# Fitting a nanobody to a cat flea protein

How should a binder cover a surface where greasy aromatic rings lie among flexible, positively charged side chains? This site on protein TRI1-like, from Ctenocephalides felis, poses that problem: rings favor burial, while charges need water or polar partners.

Target sequence: MGSRRHTRREAKSRTNSSTTLSEVLINEAKKKRAPRNSGIHKRYRLSPELAKLIGSNEPETRYNVVKLIWIQIKERKLQDPEDPAYIDCDEEFESVTGMVRLKGFTIMKYLNSHFWNR

Starting nanobody: EVQLVESGGGLVQPGGSLTLSCAASGSTSGIASMAWYRQAPGKKRELVAGIHVGIVTSYMDSVKGRFTISRDNAKNSVYLQMNSLRAEDTAVYYCAALDVSEYGKEYWGQGTLVTVSS

This is the structural model for those sequences.
Amino acid sequence: MGSRRHTRREAKSRTNSSTTLSEVLINEAKKKRAPRNSGIHKRYRLSPELAKLIGSNEPETRYNVVKLIWIQIKERKLQDPEDPAYIDCDEEFESVTGMVRLKGFTIMKYLNSHFWNR
Amino acid sequence: EVQLVESGGGLVQPGGSLTLSCAASGSTSGIASMAWYRQAPGKKRELVAGIHVGIVTSYMDSVKGRFTISRDNAKNSVYLQMNSLRAEDTAVYYCAALDVSEYGKEYWGQGTLVTVSS
């Protein structure tokens, strides 16, 4: 026991003369109650370029970003009508994806670097 | 992991109809896109129809108006309704799924044969 403060503050933080066991358990319970931010529910801060493309600067899940991207692809009519497996990027899409033309089914590959862990 | 199992292939006469089914099992909550590809002998595999995030569909030109892709989220299944079938639709049809993981992992089924012949 000794330490009350472990620990901080301490998100799991603690006290002086030391952090009590009760406080640790309460902080662990609060951590367990935190909003889901793991797995498919994890929200990422987005690069400025991707945020501008999808029209949102809030943290977003990968799924919701992919959803917004496909809405943009459809609205901008970027699928090649002769081969709809491929997307012909306009200027804004090219600035995000780094590609003039890409296979739409694997679009996450070209977006991955725009998901920032904080 | 995700496993995909196709069914519904078979022999049908020109002008006929078939419904292909693809059931996904395993860790399916992260799947954003599902699609049907086909490969005829001596040809490269081609996207027939895709459904992305449950709202965006795409079709190759030669099947528009004849084929419909749909998804049943409760069953984690995707279907391809094929009407007005032609000899050129003869191929092995593959179900594919893409998850929203960091690089977009692709999953593929074993394929189901569709033969359109008199």

All structures and binding effects here are computed, not measured. Each mutant is compared with the parent sequence, the best design so far. Swaps are in the binder, and target residues are labelled as such. Numbering is sequential along each chain, not an antibody scheme.

## 1. E102Q

Q: E102 in CDR3 rests against target R62. What does removing its charge do?

A: The mutant roughly ties with the parent sequence in silico and is not kept. Q102 has no stable partner, but binder S101 meets target I40, and binder Y103 touches target R62 and makes a backbone hydrogen bond with target N112. These gains may offset the loss.

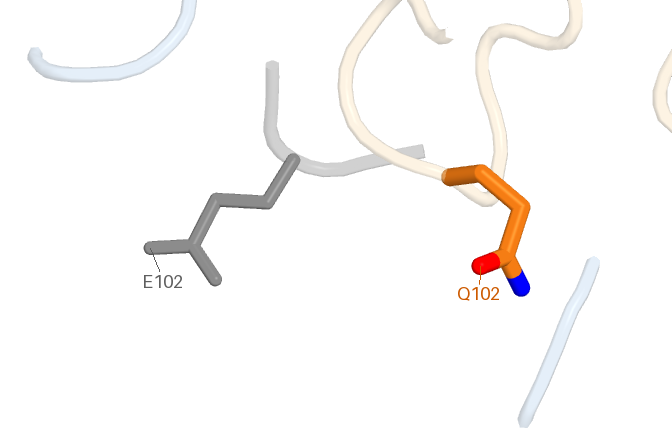
E102Q, with the old binder overlaid on the new pose, the old side chain gray and the new orange; target residues, blue elsewhere, are too distant to draw. Throughout, dashed lines are the polar contacts of just the one model drawn; the description keeps to bonds found in a majority of the models.

## 2. H52Y

Q: H52 in CDR2 lies against target W70. How does a larger ring fare?

A: It underperforms badly in silico, with no reliable binding pose. Tyrosine may crowd the space beside the tryptophan.

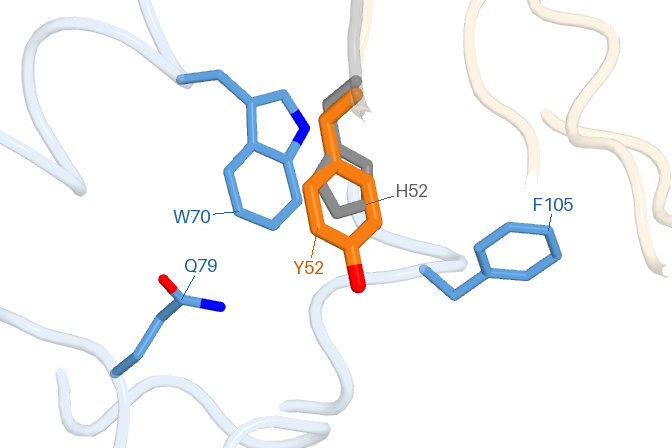
H52Y overlaid on the parent's pose, with target W70, Q79 and F105.

## 3. S33N

Q: S33 in CDR1 touches target F105. What follows from a longer polar side chain?

A: The mutant underperforms in silico. N33 keeps the contact and hydrogen-bonds to the backbone of target F105. Binder S58 also bonds to target Q79, and binder L98 reaches target T106. These gains do not explain the decline.

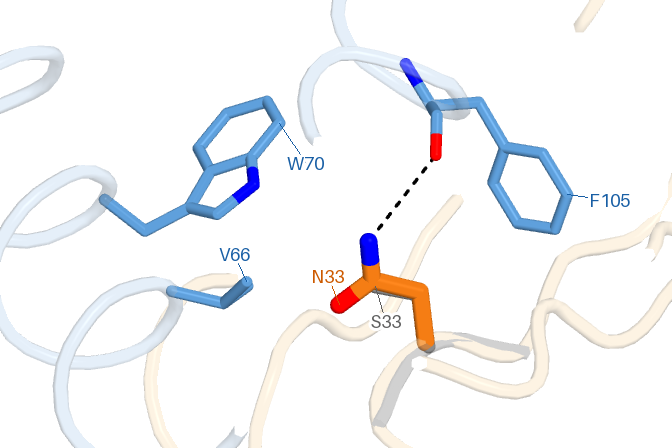
S33N with target V66, W70 and F105.

## 4. H52P

Q: What happens when proline replaces the histidine beside target W70?

A: In silico it underperforms by a wide margin, and no dependable pose emerges. Proline removes the aromatic ring and restricts the backbone, either of which could unsettle CDR2.

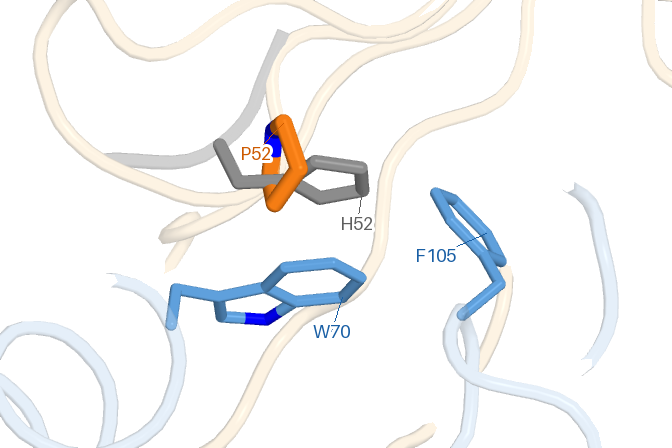
H52P overlaid on the parent's pose, with target W70 and F105.

## 5. H52F

Q: Can phenylalanine, aromatic but nonpolar, take over the contact with target W70?

A: This mutant also greatly underperforms in silico and cannot be confidently placed. Together, the swaps here suggest that histidine's compact, polar ring matters more than aromaticity alone.

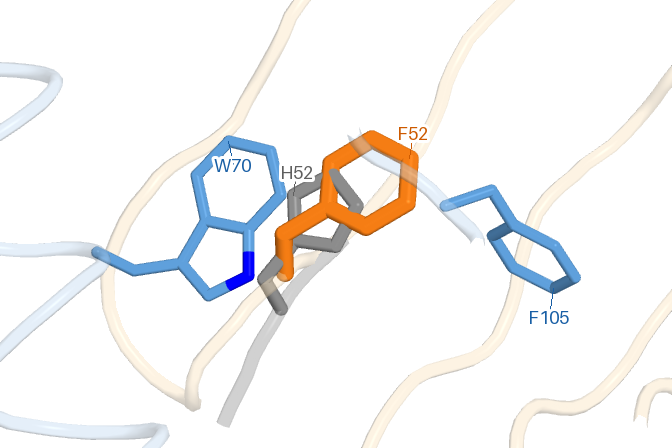
H52F overlaid on the parent's pose, with target W70 and F105.

## 6. A32Y+V53W+I55Y

Q: A32 in CDR1 touches target Y63. In CDR2, V53 meets target Y63, V66 and K67, and I55 meets target K67 and I71. What if all become aromatic?

A: The combination underperforms severely in silico, leaving the pose uncertain. The added bulk may not fit against this helix, though no single swap can be blamed.

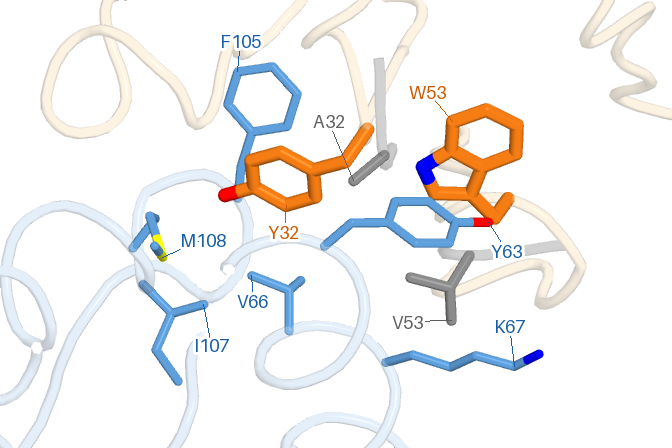
V53W and A32Y with target residues including Y63, V66 and K67.

## 7. E106D

Q: E106 in CDR3 contacts target T106. Does length matter when charge is preserved?

A: The shorter version underperforms in silico. D106 holds no lasting contact, probably because aspartate lacks the reach.

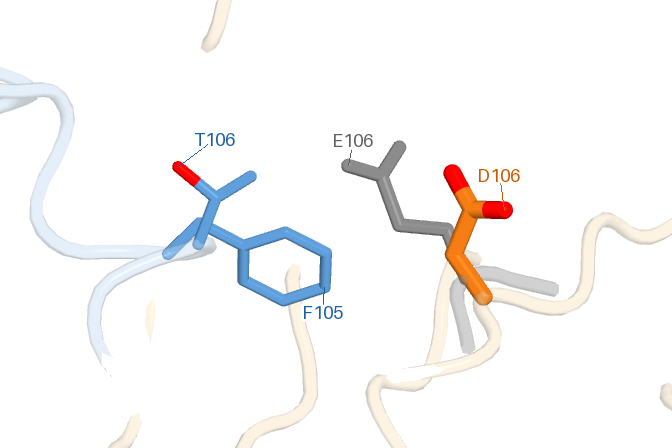
E106D with target F105 and T106.

## 8. M34L

Q: M34 in CDR1 only grazes target F105. What does leucine change?

A: The mutant is about level in silico, so the parent sequence stays. L34 is equally marginal, suggesting that this side chain contributes little directly to the interface.

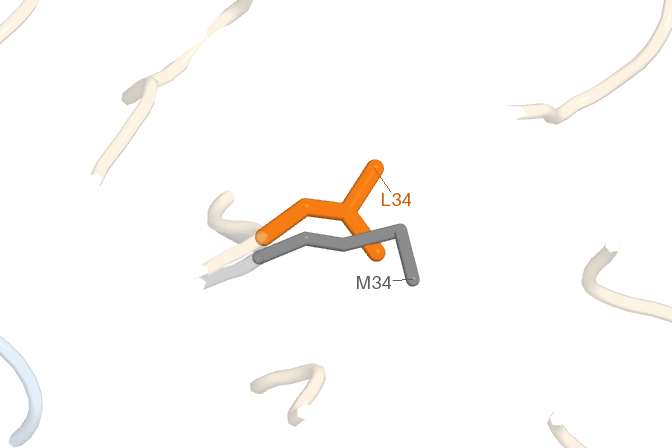
M34L, with no target residue near enough to draw.

## 9. A35M+I55W+V56Y

Q: A35 in CDR1 adjoins target F105. In CDR2, I55 touches target K67 and I71, and V56 touches target W70 and K74. How does enlarging them all turn out?

A: In silico, the mutant underperforms heavily, without a trustworthy pose. Overcrowding is plausible, but the swaps' separate effects are unknown.

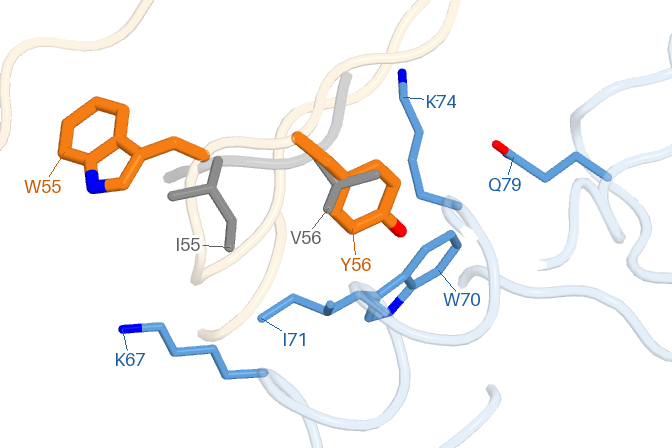
V56Y and I55W overlaid on the parent's pose, with target K67, W70, I71, K74 and Q79.

## 10. Y59T

Q: Y59 in CDR2 just brushes target P84. What does a smaller side chain do?

A: It underperforms sharply in silico, and the pose becomes unreliable. So faint a contact cannot explain this; the tyrosine may support the nanobody's own structure.

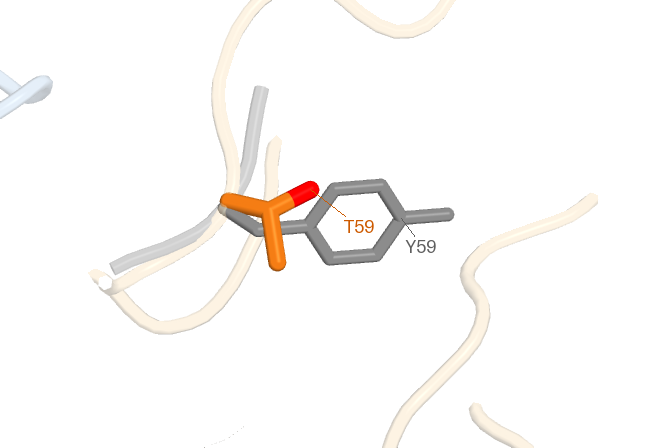
Y59T overlaid on the parent's pose, with no target residue near enough to draw.

## 11. V53A

Q: V53 sits against target Y63, V66 and K67. What comes of trimming it?

A: The mutant outperforms in silico and becomes the parent sequence. A53 still touches target Y63 and K67 and adds a backbone hydrogen bond with that tyrosine. Binder A32 gains target V66 and binder S58 bonds to target Q79, while binder V100 loses target Y63. Less bulk probably lets CDR2 settle against the helix.

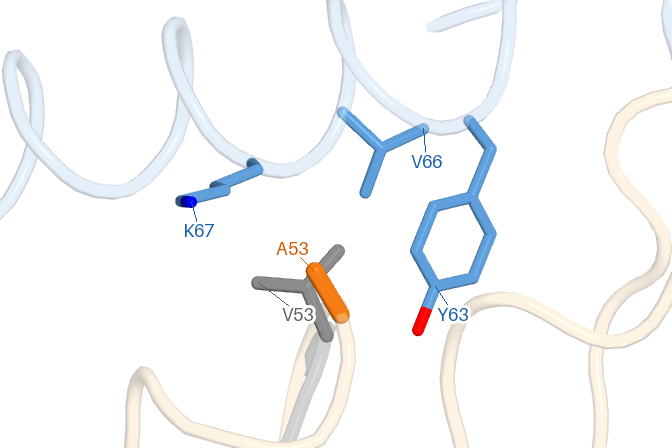
V53A with target Y63, V66 and K67.

## 12. A32M

Q: A32 now touches target Y63 and V66. How does a long, flexible methionine compare?

A: It underperforms in silico. M32 additionally reaches target K67, binder V56 meets target I71, and binder V100 regains target Y63. The extra contacts leave the result unexplained, although fitting methionine could cause strain.

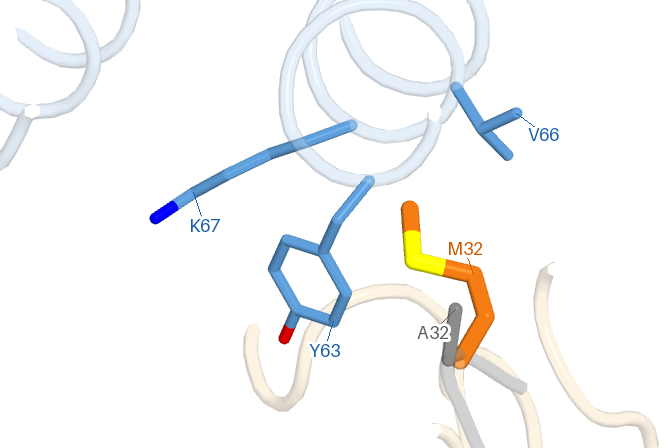
A32M with target Y63, V66 and K67.

## 13. H52Y

Q: H52 still adjoins target W70. How does tyrosine fare with binder A53 next door?

A: Again it underperforms in silico, though by less. Y52 keeps the tryptophan contact, and binder I55 gains target I71. Binder A53 shifts its packing from target Y63 to V66, binder A32 loses target V66, and binder A35 loses target F105. The larger ring seems to displace its neighbors.

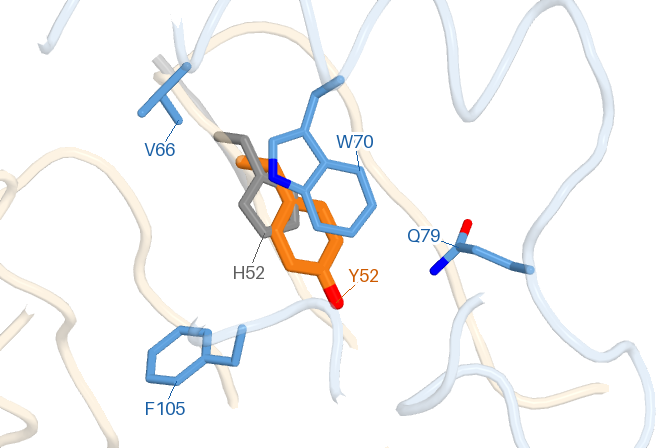
H52Y with target V66, W70, Q79 and F105.

## 14. V100I

Q: V100 in CDR3 leans on target R62. What does an extra carbon do?

A: Isoleucine outperforms valine in silico and is carried forward. I100 spans target R62, Y63 and V66. This broader nonpolar packing apparently outweighs losing binder S58's bond to target Q79 and binder M60's contact with target P84.

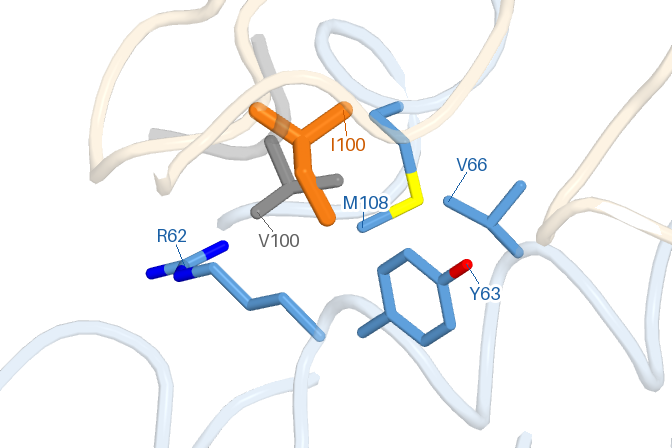
V100I with target R62, Y63, V66 and M108.

## 15. S33N+L98S+I100L

Q: S33 in CDR1 and L98 in CDR3 touch target F105, while I100 covers target R62, Y63 and V66. What is the joint effect of these swaps?

A: The combination outperforms in silico and becomes the parent sequence. N33 and S98 both contact target F105, with S98 hydrogen-bonding to its backbone. Binder L100 and A32 lose target V66, but binder S58 and E102 hydrogen-bond to target Q79 and N112, respectively. The new polar pairings may be responsible. No swap earns individual credit, and S33N alone underperforms in the starting design.

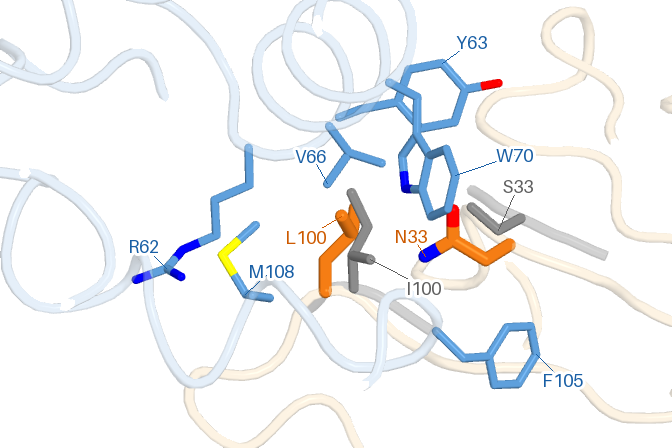
I100L and S33N with target residues including R62, Y63 and F105.

## 16. I31V+A53L+G104K

Q: I31 in CDR1 skims target Y63, and G104 in CDR3 skims target T106. A53 touches target Y63 and K67, with a backbone hydrogen bond to the former. What happens when all change?

A: The mutant falls far short of the parent sequence, underperforming in silico with no credible pose. Leucine may crowd position 53, consistent with V53A, but the other swaps could contribute.

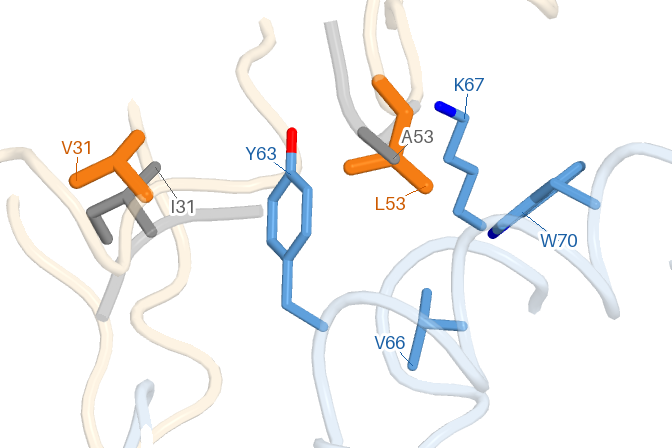
A53L and I31V with target Y63, V66, K67 and W70.

## 17. S29F

Q: S29 in CDR1 touches target I40. How does a hydrophobic ring perform there?

A: It roughly matches the parent sequence in silico and is not adopted. F29 meets the same isoleucine and nothing new, suggesting a tolerant position.

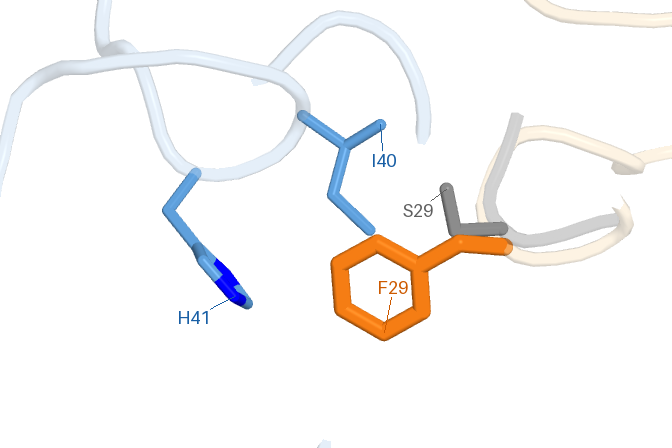
S29F with target I40 and H41.

## What this target wants

The best design carries S33N+V53A+L98S+V100L. It far outperforms the start in silico, with a confidently predicted interface.

Final sequence: EVQLVESGGGLVQPGGSLTLSCAASGSTSGIANMAWYRQAPGKKRELVAGIHAGIVTSYMDSVKGRFTISRDNAKNSVYLQMNSLRAEDTAVYYCAASDLSEYGKEYWGQGTLVTVSS

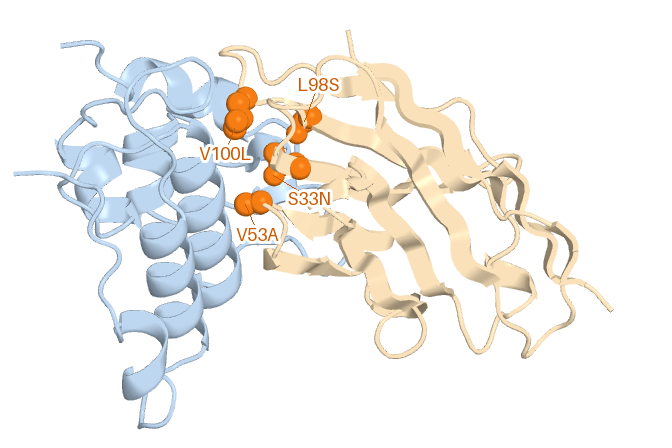
The final complex, with the target pale blue, the binder pale orange and side chains differing from the start as orange spheres.

The predictions favor modest side chains fitted around the target's rings. Binder A32 and A53 stay small against target Y63, while a branched aliphatic residue at binder position 100 covers target R62 and Y63. Binder H52 and V56 meet target W70, with histidine preferred over every replacement tried. Binder N33, A35, A96 and S98 surround target F105, with N33 and S98 favored only as tested together with L100.

Polar contacts complete the modelled interface. Binder T57, S58 and E102 hydrogen-bond with target K74, Q79 and N112, respectively, and binder E106 forms a salt bridge with target K103.

On the binder, the predictions argue against loading CDR1 and CDR2 with several bulky residues at once, enlarging A32, shortening E106 or trimming Y59. They reward close fit more consistently than added contacts.